Designing an antibody Fv against a Stenotrophomonas zinc-finger protein

The surface covered by the binder was a patchwork of cysteine-bearing loops and neighbouring stretches of strand and helix. It belonged to a transcription factor zinc-finger domain-containing protein from Stenotrophomonas, of which the sequence here may be a single domain.

The target sequence was: MICPRCEQGEVLKAQVKERGVQIFVCDECDAVWFSFAAIGVSPFRDLERYLEEISVAPSWESISVDRHE

The binder, an antibody Fv, started as: VH: QVQLVQSGAEVKKPGSSVKVSCKASGGSFRNSAISWVRQAPGQGLEWMGGIVVRFGTTNYAQKFQGRVTITADESTSTAYMELSSLRSEDTAVYYCARRDIGLLALKLKVKKRGFIWGQGTTVTVSS VL: QSALTQPASVSASPGQSITISCTGTSSLIGDDNTVSWYQQHPGKAPKLLIFDDSKRLSGVSHRFSGSKSGNTASLTISGLQAEDEADYYCASSLGDTEQVFGTGTKVTVL

Structure prediction before any mutation:
Amino acid sequence: MICPRCEQGEVLKAQVKERGVQIFVCDECDAVWFSFAAIGVSPFRDLERYLEEISVAPSWESISVDRHE
Amino acid sequence: QVQLVQSGAEVKKPGSSVKVSCKASGGSFRNSAISWVRQAPGQGLEWMGGIVVRFGTTNYAQKFQGRVTITADESTSTAYMELSSLRSEDTAVYYCARRDIGLLALKLKVKKRGFIWGQGTTVTVSS
Amino acid sequence: QSALTQPASVSASPGQSITISCTGTSSLIGDDNTVSWYQQHPGKAPKLLIFDDSKRLSGVSHRFSGSKSGNTASLTISGLQAEDEADYYCASSLGDTEQVFGTGTKVTVL
């Protein structure tokens, strides 16, 4: 699905490895949503800020992308 | 969508420097790749250099190496391009252009995206 | 001479279709590079139409379509309208910020 925030990225289904939390994240702008129905122009968090808020290292190693596993 | 607003037109003398600003709004500035492109009157588009804001990593076209400096200030969501030792052939419209490049894009080495452009800044170099 | 090659000009009547070619070496247009297309009206900044070879930016008319085959990318404008009169540039992305632009094509609506 094309990201509604940046209009160029693809929204990918992913997990935060340390927490097992499922997220939907844009592969370009890092916009994060927590359900498919919530995906819209106003994202819930930036990936980095979200990871910091839950005390997970703000790096790409902290997430696994279902499409690229 | 991100909007880019550039500083106003400048008239400069040969040998001086110009610093053009590019303020971004409507997105995560830290996740920006900012590219600077110029267009001389009646000419095509010429890439000058760019910056990946998250890491402060710059890359310059060889033609401009040593004369161009590109910086970014996250606190003001503003990128800058400074061109020194100006000559008459530096007369052009200078554009900043931006794309998103987040943590996943860096991991995936994504090159698939186009840029959104600022309005341009006219720099005239004359005696 | 290391730019992407485009025709200097293309003209057609309203309602017709035109195709603008963009040709480069395999290092500039190939499997590892994506092509974007920009529209530039006189005195205005370039506006992104097509990215990732064939994807339209949201809000861009479906009359614009892009494709890539071998070392040639193409922009097609169907149902040509007066407001389509502009300069068109292809660009290949070579890195996070680096782009190589085409020579530009002036489209004239007769």

Binder residues carry H: for the heavy chain or L: for the light chain, and target residues have no prefix. Numbering runs sequentially along each chain rather than following an antibody scheme. All structures and outcomes here were computed predictions, untested by experiment.

A script chose the mutations, and each variant was compared with the working design, meaning the best one so far. At first this was the starting Fv, which could not be placed on the target with confidence.

The predicted grip of the H:V110I variant neither tightened nor loosened. Isoleucine added a carbon to a branched, hydrophobic side chain in CDR-H3, the third heavy-chain binding loop. Neither version had a reliable placement from which to read contacts, and the starting design stayed.

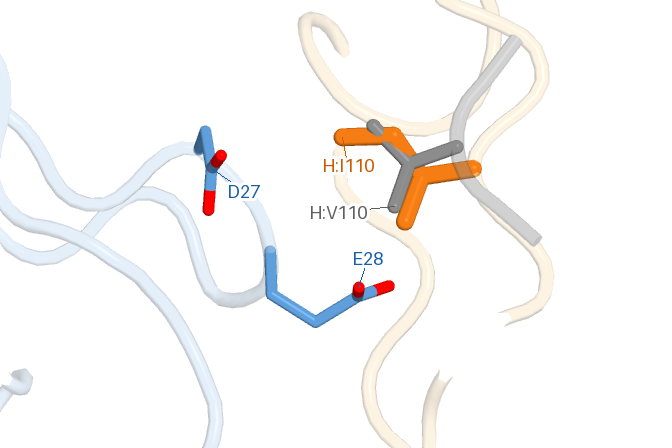
H:V110I is shown with the old side chain in gray, the new one in orange, and target Asp27 and Glu28 in blue. Only one of the repeated predictions is pictured each time, with dashes for its possible hydrogen bonds; some don't hold up in repeat predictions, and the text doesn't count them.

The next mutation, H:I101V, brought essentially no change in predicted binding. It made the reverse swap elsewhere in CDR-H3, removing a carbon. The binder's position remained uncertain, and the mutation was dropped.

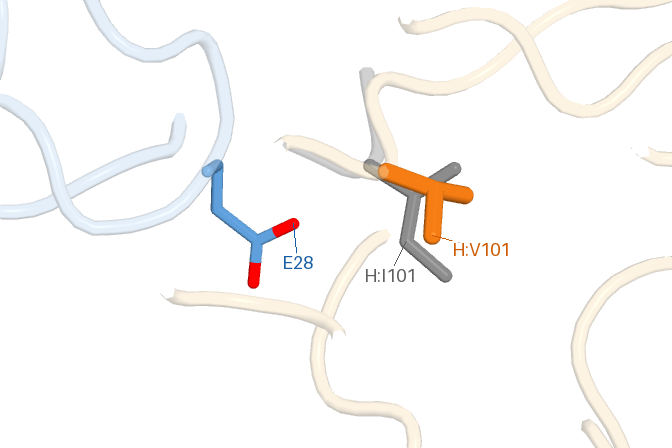
H:I101V is shown with target Glu28.

In silico, L:L57Q left affinity about where it was. A polar amide replaced a hydrophobic side chain in CDR-L2, with no dependable interface before or after. Leucine was retained.

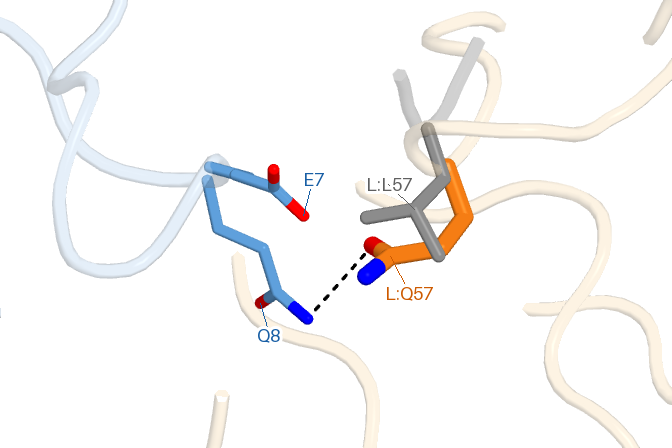
L:L57Q is shown with target Glu7 and Gln8.

The modelled grip of the H:R54I variant loosened. Removing a positive charge from CDR-H2 may have weakened attraction to this acidic target, although no trustworthy contacts were available to check that idea. Arginine stayed.

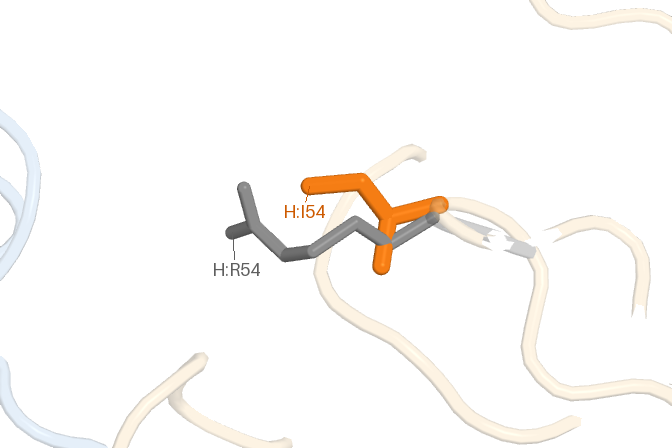
H:R54I is shown with the old binder laid onto the new pose and no target residue near enough to draw.

With H:G102S, the outcome for predicted binding was a decline. Glycine takes little room and permits backbone angles that other residues resist, so serine might have crowded or constrained CDR-H3. That was only an inference, since neither design docked convincingly. The variant was discarded.

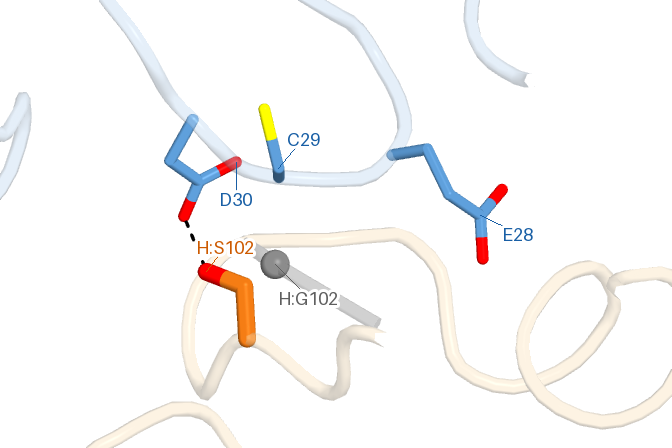
H:G102S is shown with target Glu28, Cys29 and Asp30.

H:D100I was not expected to alter affinity appreciably. Exchanging a negative charge in CDR-H3 for a branched hydrocarbon left the binding arrangement unresolved, and the working design was unchanged.

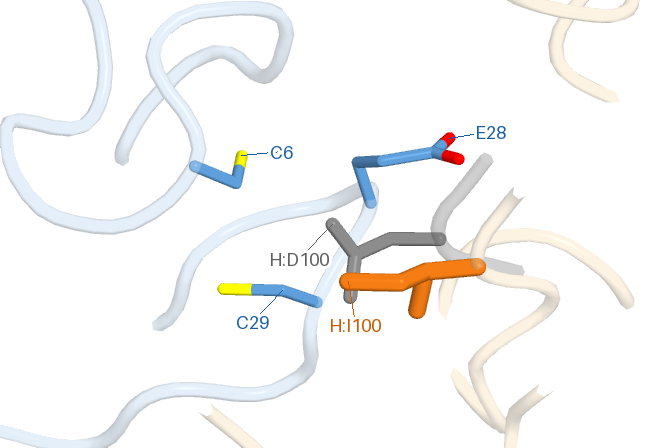
H:D100I is shown with target Cys6, Glu28 and Cys29.

The computed grip of the L:F51S variant was neither firmer nor weaker. A small hydroxyl-bearing side chain replaced an aromatic ring in the light-chain framework. With both placements in doubt, this said little about the ring's role, and phenylalanine remained.

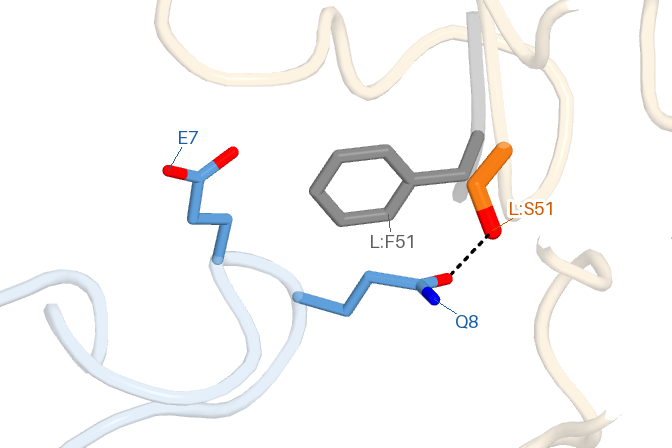
L:F51S is shown with target Glu7 and Gln8.

Another mutation, H:G102A, produced a decline in predicted binding. Again there were no reliable contacts, but alanine lacks serine's hydroxyl and had also fared worse than glycine. This suggested that even a methyl group was unwelcome at this CDR-H3 position. Glycine was kept.

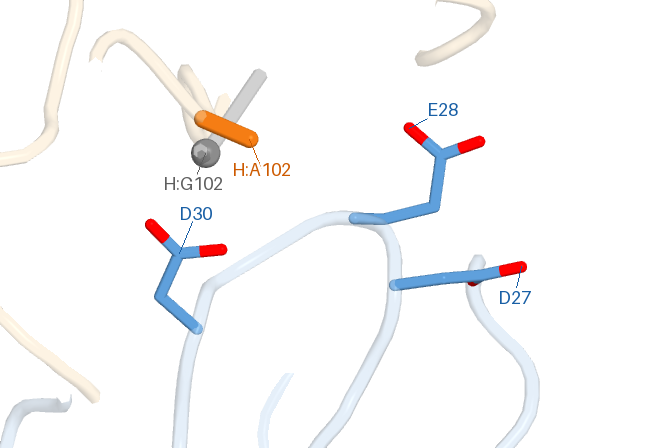
H:G102A is shown with target Asp27, Glu28 and Asp30.

In silico, H:L104F had little effect on affinity. The larger, aromatic side chain in CDR-H3 did not settle the binder into a credible position, so the starting Fv remained the working design.

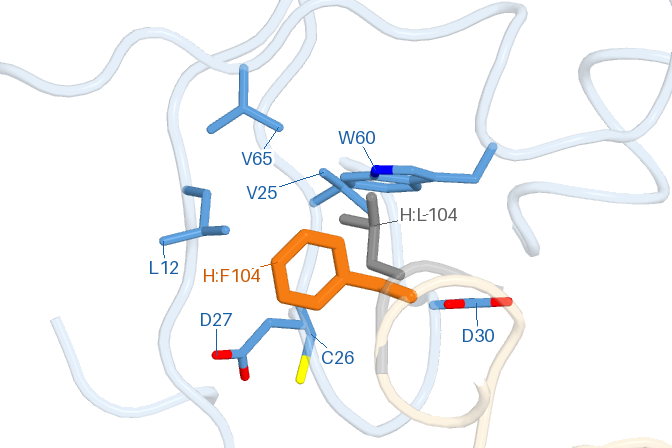
H:L104F is shown with target residues including Leu12, Val25, Asp27, Asp30 and Trp60.

The predicted grip of the H:D100F variant tightened greatly. The binder now had a well-defined position, with the new CDR-H3 ring lying against Cys6, Glu28 and Cys29 in the target's loops. Cysteine sulfurs and the carbon stem of glutamate can both make good partners for an aromatic face.

Removing a negative charge near Glu28 may have helped, but isoleucine had done that too without benefit. The broad, flat shape of phenylalanine was therefore the likelier explanation. This variant became the working design.

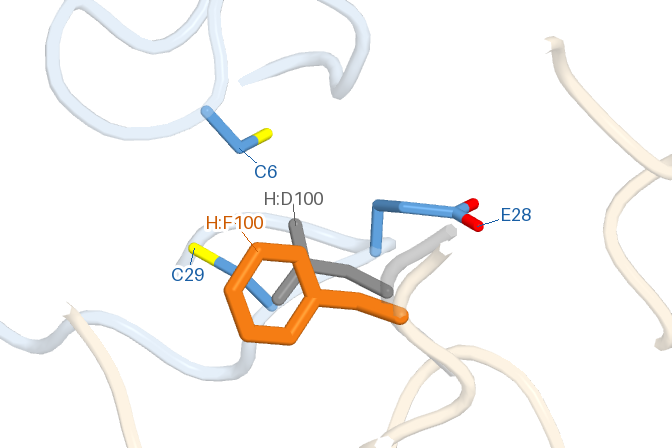
H:D100F is shown with target Cys6, Glu28 and Cys29.

On that background, H:R99I gave no appreciable change in predicted binding. The CDR-H3 arginine had formed a salt bridge with Glu28, whereas isoleucine made no lasting contact with the target. The bridge seemed dispensable, perhaps because pairing charges also costs them favourable interactions with water. With nothing gained, arginine stayed.

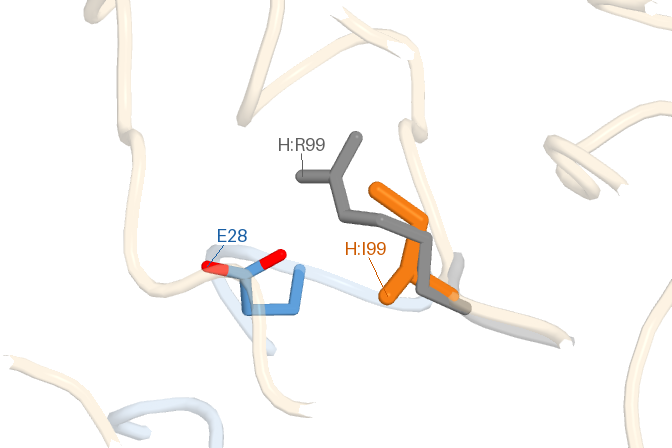
H:R99I is shown with target Glu28.

H:G102K was computed to lower affinity sharply. The glycine backbone had been hydrogen-bonded to the backbone of Glu28, and with lysine the binder could no longer be placed reliably. A positive charge might have seemed suited to this acidic stretch, but serine, alanine and lysine had now all fared worse than glycine. The close backbone approach probably depended on glycine's small size or flexibility. The variant was rejected.

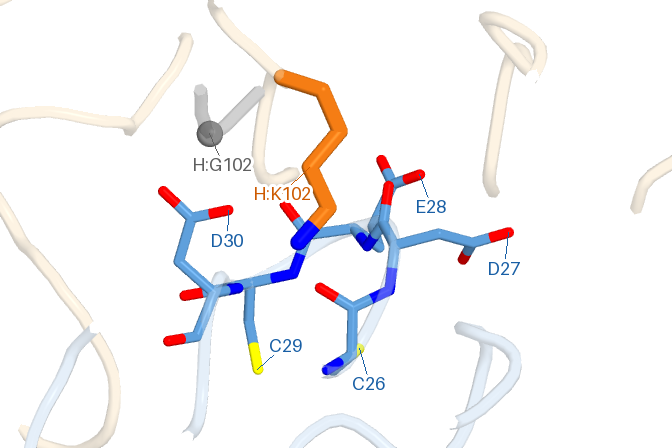
The H:G102K variant is laid onto the earlier design's pose, with target residues Cys26 through Asp30.

The modelled grip of the H:F100V variant loosened greatly. The ring's packing against Cys6, Glu28 and Cys29 gave way to an uncertain placement of the whole binder. Valine, like isoleucine earlier, was hydrophobic but apparently lacked the reach or flat face to cover this patch. Phenylalanine was retained.

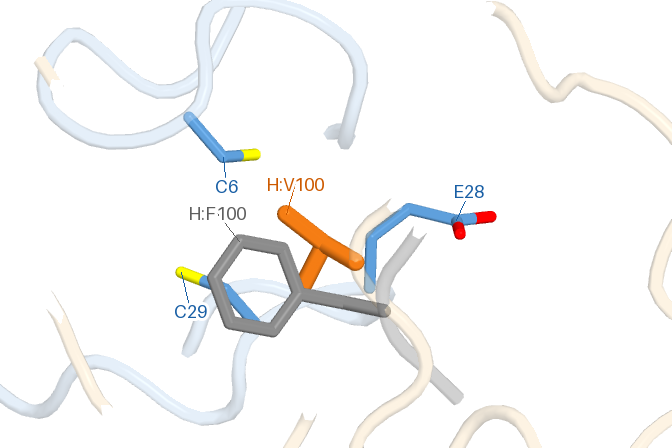
H:F100V is shown with target Cys6, Glu28 and Cys29.

The mutation H:K107W brought an improvement in predicted binding. This CDR-H3 lysine had rested against Trp60 and hydrogen-bonded to the backbone of Ile63, but it also sat near the like charge of target Lys17. Tryptophan gave up the hydrogen bond and spread across Leu47 and Trp60, both in helices, and the loop residues Pro58 and Ser59.

Its neighbours adjusted too. H:Leu108 gained contact with Trp60, while H:Leu106 lost it, and H:Leu103 left Leu47 and Ser59. Wider coverage of a largely nonpolar patch and relief of charge repulsion plausibly outweighed the losses, although their shares could not be separated. The mutation joined H:D100F in the working design.

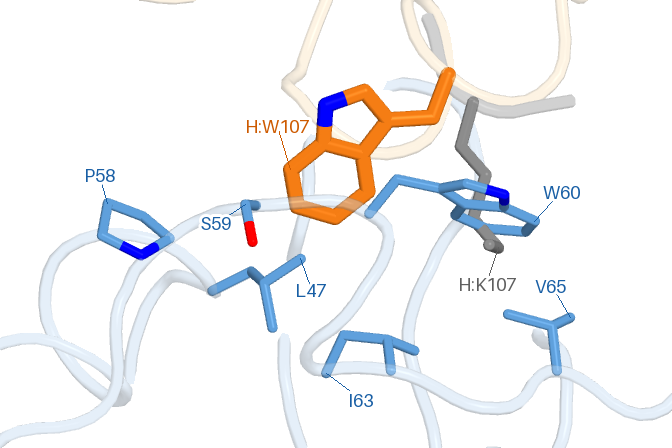
H:K107W is shown with target Leu47, Pro58, Ser59, Trp60, Ile63 and Val65.

In silico, H:L104V raised affinity. Like leucine, valine lay against Val25 and Asp27 and hydrogen-bonded through its backbone to Asp30, so the contacts did not explain the gain. A shorter side chain that branches close to the backbone may have fitted more easily or steadied CDR-H3. The neutral result for phenylalanine here had come before the binder had a defined position, making it a weak test of size. Valine was carried forward.

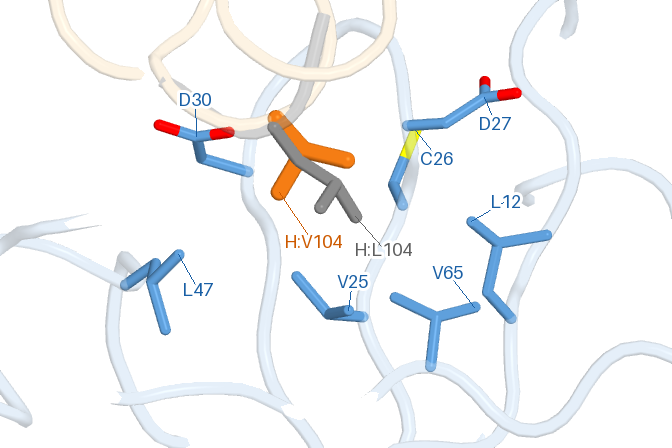
H:L104V is shown with target residues including Val25, Cys26, Asp27 and Asp30.

The predicted grip of the H:G27N variant stayed about the same. This CDR-H1 glycine had only grazed Arg5 and Asp46, whereas asparagine hydrogen-bonded through its backbone to Arg5 and leaned on Phe44. Nearby, H:Ser28 exchanged its backbone hydrogen bond to Asp46 for a side-chain one, and H:Asn31 traded its bond to Asp30 for bonds to Asp46 and the Cys29 backbone. The rearranged polar network seemed to offer no net advantage, and the mutation was not kept.

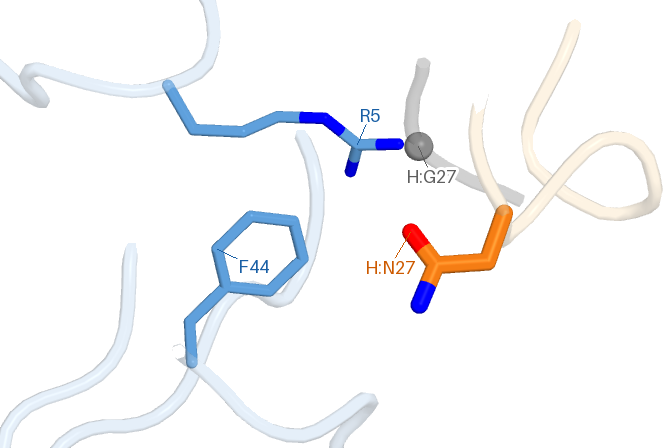
H:G27N is shown with target Arg5 and Phe44.

The best design overall carried H:D100F, H:L104V and H:K107W, with the light chain unchanged. It had a confidently modelled interface and was predicted to bind far better than the starting Fv.

Its sequence was: VH: QVQLVQSGAEVKKPGSSVKVSCKASGGSFRNSAISWVRQAPGQGLEWMGGIVVRFGTTNYAQKFQGRVTITADESTSTAYMELSSLRSEDTAVYYCARRFIGLVALWLKVKKRGFIWGQGTTVTVSS VL: QSALTQPASVSASPGQSITISCTGTSSLIGDDNTVSWYQQHPGKAPKLLIFDDSKRLSGVSHRFSGSKSGNTASLTISGLQAEDEADYYCASSLGDTEQVFGTGTKVTVL

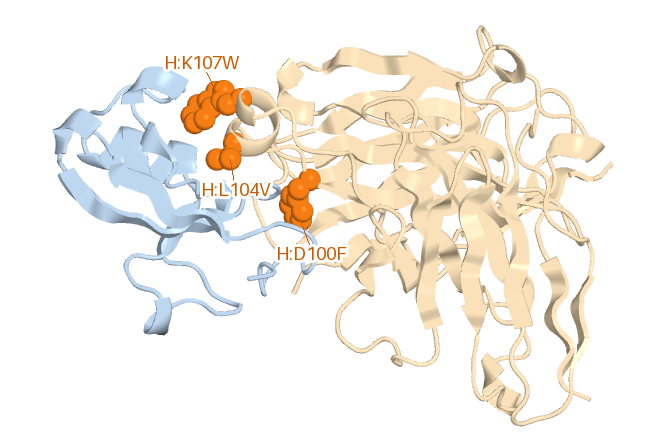
The final complex is shown with the target in pale blue, the binder in pale orange, and the side chains changed by H:D100F, H:L104V and H:K107W as orange spheres.

For this target, the predictions favoured an interface carried by CDR-H3, with its backbone hydrogen-bonded along the acidic stretch from Asp27 to Asp30. H:Gly102 paired with the backbone of Glu28 and H:Ala105 with that of Asp27, while the backbones of H:Leu103 and H:Val104 bonded to Asp30. Around that core, the preferred side chains were an aromatic ring at H:100 against Cys6 and Cys29, a compact valine at H:104 beside Val25, and a broad tryptophan at H:107 over Leu47, Pro58, Ser59, Trp60 and Ile63.

Positive side chains complemented the target's acids. H:Arg30 and H:Arg54 formed salt bridges with Glu48, and H:Arg113 with Asp27 and Glu28, although the bridge from H:Arg99 appeared optional. L:Phe51, L:Leu57 and L:Ser58 together covered Glu7 and Gln8, but none was varied once the binder had a defined position, so their preferences remained open.

The predictions argued against replacing glycine at H:102, putting aspartate or a branched aliphatic residue in place of the ring at H:100, leaving lysine at H:107 near Lys17, or trading the charge of H:Arg54 for isoleucine. Above all, they favoured close backbone pairing flanked by hydrophobic side chains shaped to their particular patches.